Interviewer: The target is an ArsR family transcriptional regulator from Actinomycetes.

Target sequence: MDAEPGLAEAAQLFKVLGNESRLGLLQLIGAEPRTVGALVEATGMSQPLVSQHLRTLRQGGLVTASRAGKEVTYRLVDHHVAHVIADALIHVREPVAAESADETPSHSAQSEHKETA

Starting binder sequence: SIDPEFKARIERLANKAAREAKAAGVPVSEAEIQSLAKRAAALISKGNPSKLEDELEKMSIDEMETFDMIYYEGKEYFEKNGLGEEAQ

Structure prediction before any mutation:
């Protein structure tokens, strides 16, 4: 059987996060819950595109929506998403450390599975 | 004045929305999406903003997101192509 439970779901989560527009929407929603109109205004994206991304985020389990009268407001399901995004942004803004100047691995380059009896 | 090209554009938008709803696993049927598309086309053609608000209040979140994908792009097409309301 395969890897730990949750790895497939986590991989799907990262696929949903792997879009610049969706990351931007999540940052805005993470700062405070927002309506579609507020997100359109803040991003300059078209309303169809914002609603499409919000659906992707909602079906991906990253945001929830609730209605109060004619207003629909989106909010993060939890703070873990906000932390993942923040850490990713911190990581990409850090200078990349120089790699060691090591050569390729040693001369025993074979990869072999050894059985013991 | 239902322009055939406008109707065809709305149908194309509805088909796109249906494919996206299916891909997203959203429980909005193709029949419901076609109904939302007809309602969007009627609202755009008549240009009645108070009716838009009434329609939106009746929609589920899934329906509203689908409607947004059809209505606003359809409205932009309608206006861009000079299909707007006759001057009154």
């Amino acid at each position: 059987m395969d890897a730990e439970p949750g790895l497939a779901e986590a991989a799907q989560l990262f696929k949903v996060l792997g879009n610049e527009s969706r990351l931007g929407l999540l940052q805005l929603i993470g700062a405070e819950p927002r309506t579609v109109g507020a997100l359109v205004e803040a991003t300059g994206m078209s309303q169809p595109l914002v609603s499409q991304h919000l659906r992707t985020l909602r079906q991906g389990g990253l945001v929830t929506a609730s209605r109060a009268g004619k207003e629909v407001t989106y909010r993060l399901v939890d703070h873990h998403v906000a932390h993942v995004i923040a850490d990713a942004l911190i990581h990409v803004r850090e200078p990349v450390a120089a790699e060691s100047a090591d050569e390729t691995p040693s001369h025993s380059a074979q990869s072999e599975h050894k059985e013991t009896a | 004045s239902i322009d055939p090209e406008f109707k065809a554009r709305i149908e194309r938008l509805a088909n796109k929305a249906a494919r996206e709803a299916k891909a997203a696993g959203v429980p909005v049927s193709e029949a419901e999406i076609q109904s939302l598309a007809k309602r969007a086309a009627a609202l755009i053609s008549k240009g009645n903003p108070s009716k838009l608000e009434d329609e939106l209040e009746k929609m589920s979140i899934d329906e509203m997101e689908t409607f947004d994908m059809i209505y606003y792009e359809g409205k932009e097409y309608f206006e861009k192509n000079g299909l707007g309301e006759e001057a009154q």

Designer: Every structure and outcome here is computed by a prediction model, not measured.

Interviewer: Say we give the binder aspartate in place of Ser60 and leucine in place of Asp68. Gain, loss, or no real change?

Designer: A large predicted loss, so the starting design remains our baseline. In helix 4, Asp68 hydrogen-bonds to the target's Gln47 and Ser51, which leucine only grazes. Loop position 60 loses its faint touch on target Arg67, and binder Glu53 loses its salt bridge to target Lys70. The missing hydrogen bonds probably matter, but neither change is isolated.

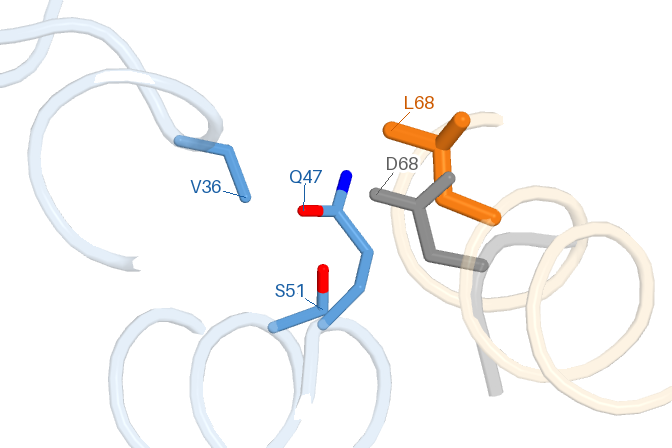
Leucine (orange) in place of Asp68 (gray), with target Val36, Gln47 and Ser51 (blue). Throughout, dashed lines are the polar contacts of just the one model drawn; the text counts only contacts that most of the models share.

Interviewer: Tryptophan in place of Met69, serine in place of Tyr72: better, worse, or a tie?

Designer: Far worse, with no reliable binding pose predicted. Both sit in helix 4, Met69 against the target's Gln52 and Arg55, Tyr72 against its Gln47 and Pro48. Tryptophan may crowd one patch while serine leaves the other bare.

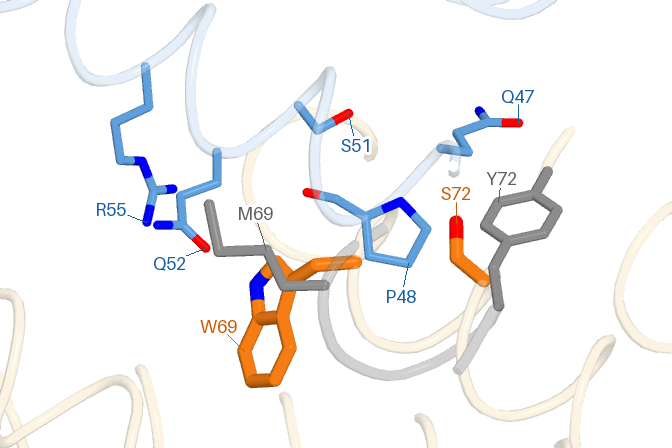
Tryptophan at 69 and serine at 72, overlaid on the baseline pose, with target Gln47, Pro48, Gln52 and Arg55.

Interviewer: Does arginine in place of Glu65, with lysine in place of Tyr72, improve complementarity?

Designer: No, predicted binding worsens sharply, and the binder's placement becomes uncertain. Glu65, in helix 4, forms salt bridges with the target's Arg55 and Arg58 and hydrogen-bonds to its Tyr74. Arginine would plausibly be repelled there, though losing the ring at 72 may also hurt.

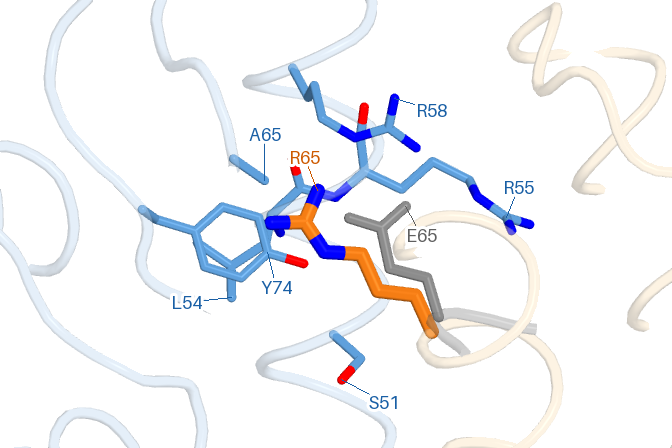
Arginine in place of Glu65, overlaid on the baseline pose, with target Arg55, Arg58 and Tyr74.

Interviewer: Would asparagine in place of Ile61 bind less well than the baseline?

Designer: Yes, far less well in the prediction, which finds no dependable pose. Ile61, early in helix 4, nestles against the target's Arg58, Ala65 and Val72. A polar amide probably suits that largely nonpolar surface poorly.

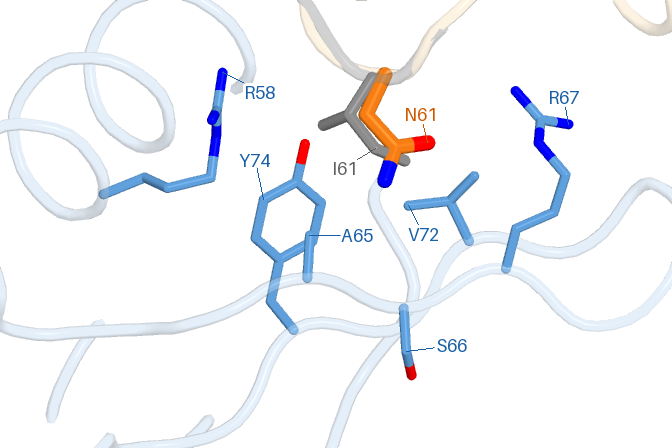
Asparagine in place of Ile61, overlaid on the baseline pose, with target Arg58, Ala65 and Val72.

Interviewer: Would aspartate in place of Glu65 and leucine in place of Asp68 strengthen the grip?

Designer: No, the modelled grip is much weaker and the docking uncertain. Aspartate keeps the charge but may fall short of the target's Arg55, Arg58 and Tyr74. Leucine again removes the partner for target Gln47 and Ser51, so either change could be responsible.

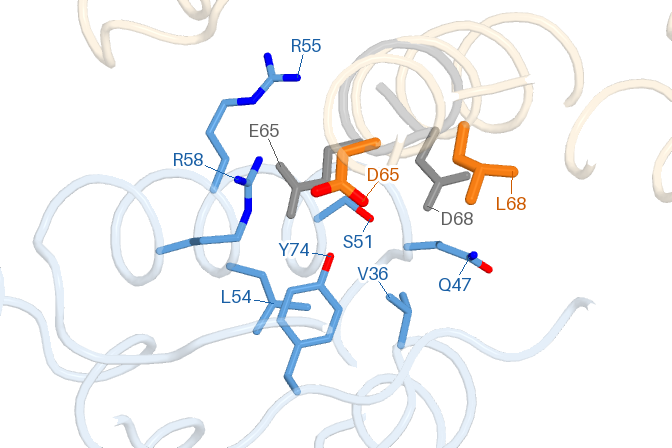
Aspartate at 65 and leucine at 68, overlaid on the baseline pose, with target Gln47, Ser51, Arg55 and Arg58.

Interviewer: Does binding rise with serine in place of Asp68 and leucine in place of Tyr72?

Designer: No, it is predicted to fall steeply, with no trustworthy pose. Serine can hydrogen-bond but may be too short to span the target's Gln47 and Ser51, and leucine offers its Pro48 no flat ring.

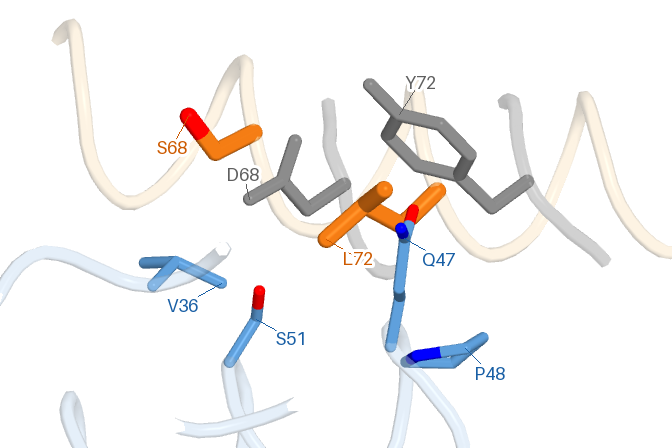
Serine at 68 and leucine at 72, with target Gln47, Pro48 and Ser51.

Interviewer: Suppose we put tyrosine in place of Glu57 and valine in place of Glu65. Gain, loss, or neither?

Designer: A large computed loss, leaving the pose unresolved. Glu57, in helix 3, rests against target Lys70. Valine cannot make Glu65's salt bridges or hydrogen bond, a likely cost, although the tyrosine may contribute.

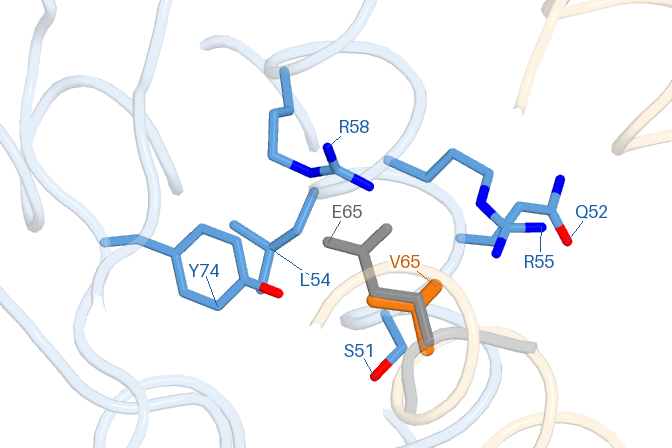
Valine in place of Glu65, overlaid on the baseline pose, with target Arg55, Arg58 and Tyr74.

Interviewer: How would you tag tryptophan in place of Tyr72: better, worse, or tied?

Designer: Better in the prediction, and it becomes the baseline. Tryptophan lies against the target's Gln47 and Pro48, just as tyrosine does. With the partners unchanged, I infer that the broader ring covers them more fully; aromatic faces often sit well on proline.

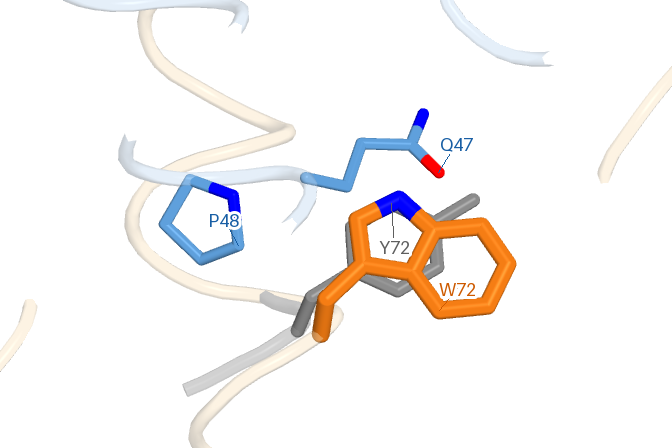
Tryptophan in place of Tyr72, with target Gln47 and Pro48.

Interviewer: Do aspartate in place of Glu57 and isoleucine in place of Met69 improve the fit?

Designer: No, modelled binding is much worse, without a credible pose. In this baseline, Glu57 leans on the target's Gly69 and Lys70, and binder Met69 on its Gln52. Both replacements have less reach, and isoleucine's branching near the backbone may fit the helix awkwardly.

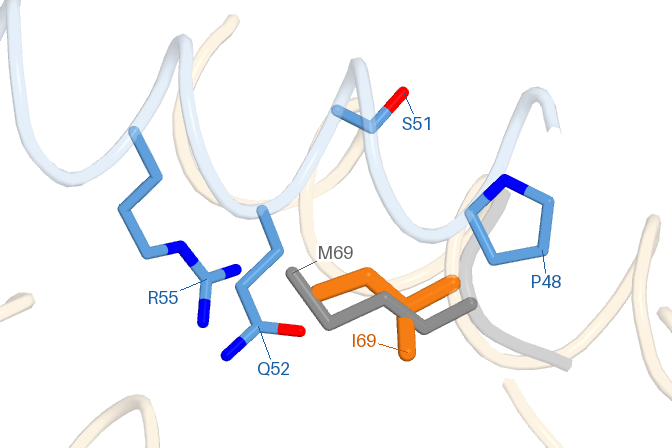
Isoleucine in place of Met69, with target Pro48, Ser51, Gln52 and Arg55.

Interviewer: Would a variant with glutamate in place of Asp54 and arginine in place of Asp62 bind less well?

Designer: Yes, far less well by prediction, and its placement is unclear. Asp54, in helix 3, pairs with target Lys70. Asp62, in helix 4, has a backbone hydrogen bond with target Arg55 and a salt bridge to Arg58. Reversing the charge beside those arginines seems the likelier cause.

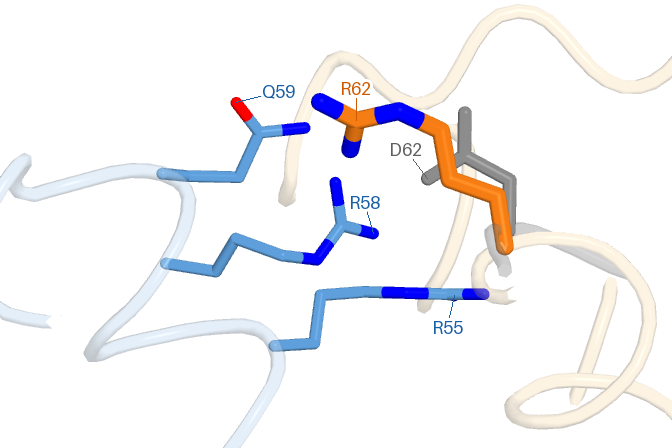
Arginine in place of Asp62, overlaid on the baseline pose, with target Arg55, Arg58 and Gln59.

Interviewer: Would aspartate in place of Glu57 and isoleucine in place of Met59 tighten the hold?

Designer: No, the predicted hold weakens greatly, and no convincing pose emerges. Met59, in the loop before helix 4, makes a backbone hydrogen bond to target Arg67. Isoleucine could make that too, and aspartate keeps the charge near target Lys70, so the contacts don't readily explain this.

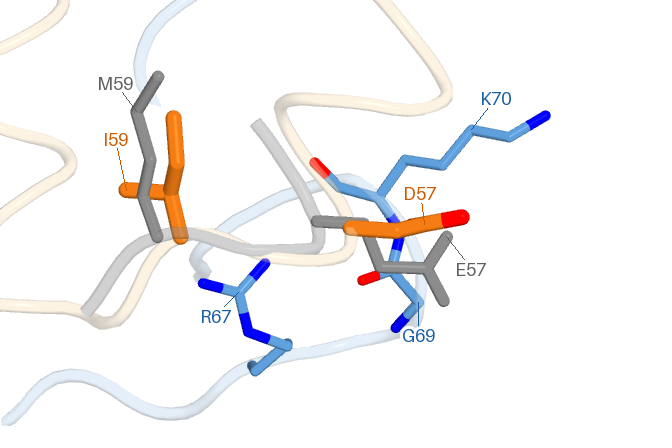
Aspartate at 57 and isoleucine at 59, with target Arg67, Gly69 and Lys70.

Interviewer: Does binding rise with glutamate in place of Asp68?

Designer: No, computed binding falls. Glutamate keeps the hydrogen bond to target Ser51 but loses the one to Gln47 and the close fit against both, although binder Met69 now meets Ser51. The charge is the same, so length appears to matter.

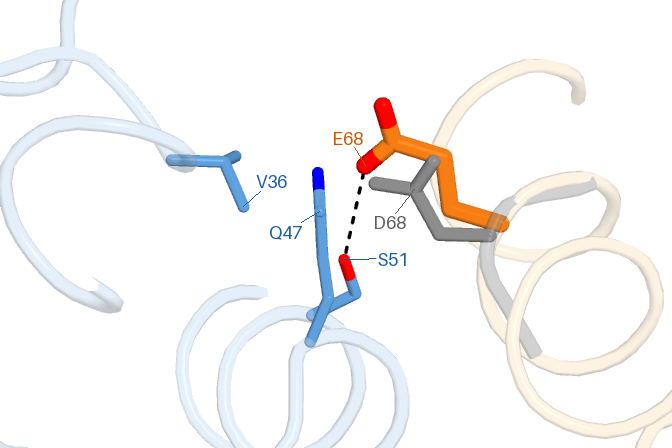
Glutamate in place of Asp68, with target Val36, Gln47 and Ser51.

Interviewer: Say we use leucine in place of Glu20 and arginine in place of Leu56. Gain, loss, or little difference?

Designer: A large predicted loss. Glu20, in helix 1, lies against target Gln52 and forms a salt bridge with Arg55; leucine merely brushes Gln52. In helix 3, position 56 loses its backbone hydrogen bond to target Arg67. Binder Asp68 also loses its hold on target Gln47 and its snug fit against Ser51, suggesting the disturbance spreads.

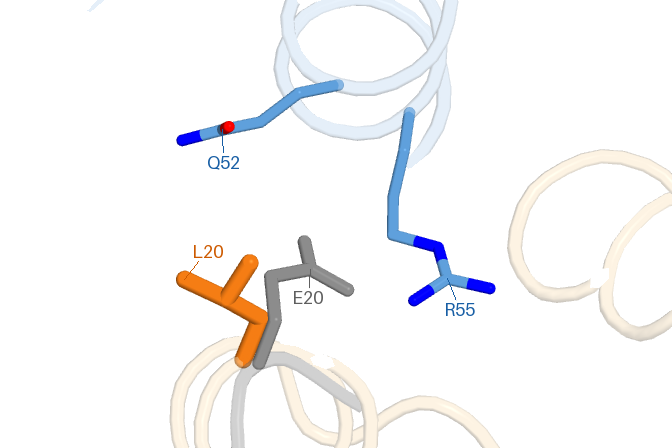
Leucine in place of Glu20, with target Gln52 and Arg55.

Interviewer: Arginine in place of Met64, aspartate in place of Glu73: better, worse, or a tie?

Designer: Better, as modelled, and both helix 4 changes carry forward. Position 64 trades contact with the target's Val72 and Tyr74 for a hydrogen bond to its Lys70 backbone. Asp73 settles against target Pro48, which glutamate only skims. Binder Ala24 gains a backbone hydrogen bond to target Gln59. Target Arg67 switches its backbone hydrogen bond from binder Leu56 to Glu57 and gains contact with Ile61. Neither change can take the credit alone.

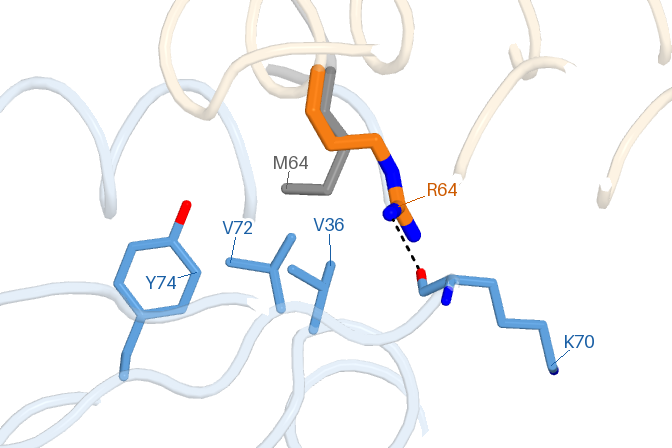
Arginine in place of Met64, with target Lys70, Val72 and Tyr74.

Interviewer: Does tyrosine in place of Leu56, with methionine in place of Arg64, improve complementarity?

Designer: Yes, predicted binding improves, making this the baseline. Leu56 hardly reaches the target's Arg67 and Lys70, whereas Tyr56 hydrogen-bonds to its Gln47 and restores the backbone bond to Arg67. Met64 gives up arginine's hydrogen bond and returns to target Val72. Binder Glu53 loses contact with target Lys70, while Arg67 loses its links to binder Glu57 and Ile61. Tyrosine's reach and hydroxyl may help, but its share isn't separated from methionine's.

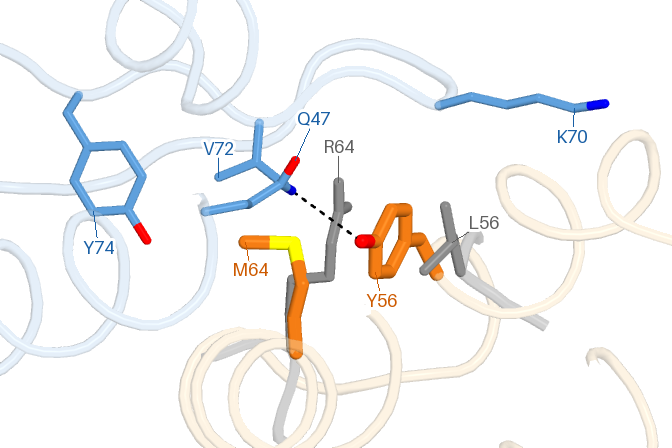
Tyrosine at 56 and methionine at 64, with target Gln47, Lys70, Val72 and Tyr74.

Interviewer: Would asparagine in place of Asp54 bind less well?

Designer: No, about as well in the prediction, and the baseline keeps Asp54. The salt bridge to target Lys70 fades to a glancing contact, which suggests that this charge pair contributes little.

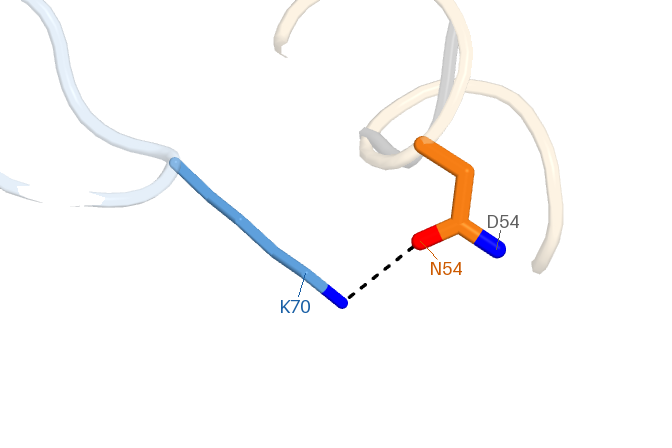
Asparagine in place of Asp54, with target Lys70.

Interviewer: Would leucine in place of Asp68 and aspartate in place of Met69 strengthen the grip?

Designer: No, the expected grip is far weaker, with no settled pose. Leucine cannot hydrogen-bond to the target's Gln47 and Ser51, and short, charged aspartate probably cannot replace methionine's surface along its Gln52 and Arg55.

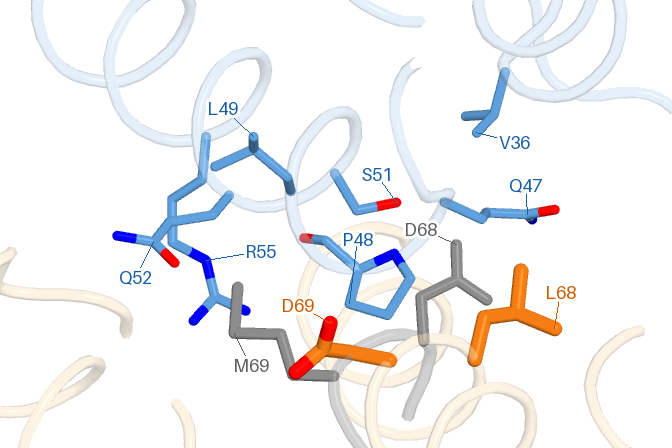
Leucine at 68 and aspartate at 69, overlaid on the baseline pose, with target Gln47, Ser51, Gln52 and Arg55.

Interviewer: Which design comes out best overall?

Designer: The one with tyrosine in place of Leu56, tryptophan in place of Tyr72 and aspartate in place of Glu73. It is predicted to bind far better than the start, with a confidently modelled interface.

Final sequence: SIDPEFKARIERLANKAAREAKAAGVPVSEAEIQSLAKRAAALISKGNPSKLEDEYEKMSIDEMETFDMIYWDGKEYFEKNGLGEEAQ

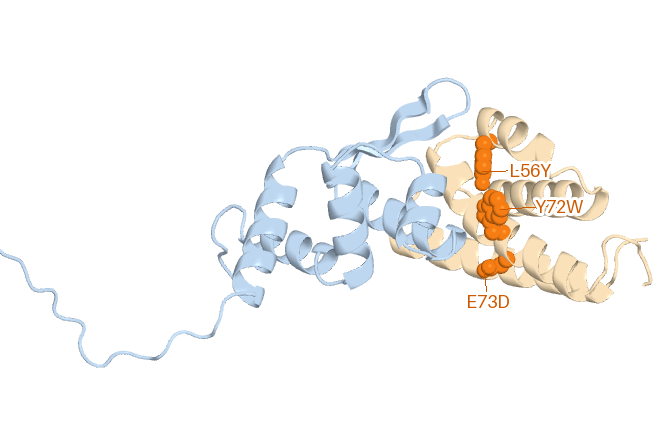
The final complex, with the target pale blue, the binder pale orange and side chains that differ from the start as orange spheres.

Interviewer: What does this target want from a binder?

Designer: The predictions favor an interface carried by helix 4. They favor acidic Asp62 and Glu65 facing the target's Arg55 and Arg58, and short Asp68 bonding to its Gln47 and Ser51. Nonpolar side chains fill in around them: Ile61 against target Ala65 and Val72, Met64 against that same valine, and Met69 along target Gln52 and Arg55. A broad aromatic ring at binder position 72 suits target Gln47 and Pro48.

Outside that helix, the favored design pairs Glu20 with target Arg55, reaches target Gln47 with Tyr56, and holds target Arg67 through backbone bonds from positions 56 and 59.

The single changes argue against making position 61 polar or lengthening the acid at 68. Less directly, the paired changes warn against positive charges facing the target's Arg55 and Arg58, leucine at 68, and giving up the ring at 72.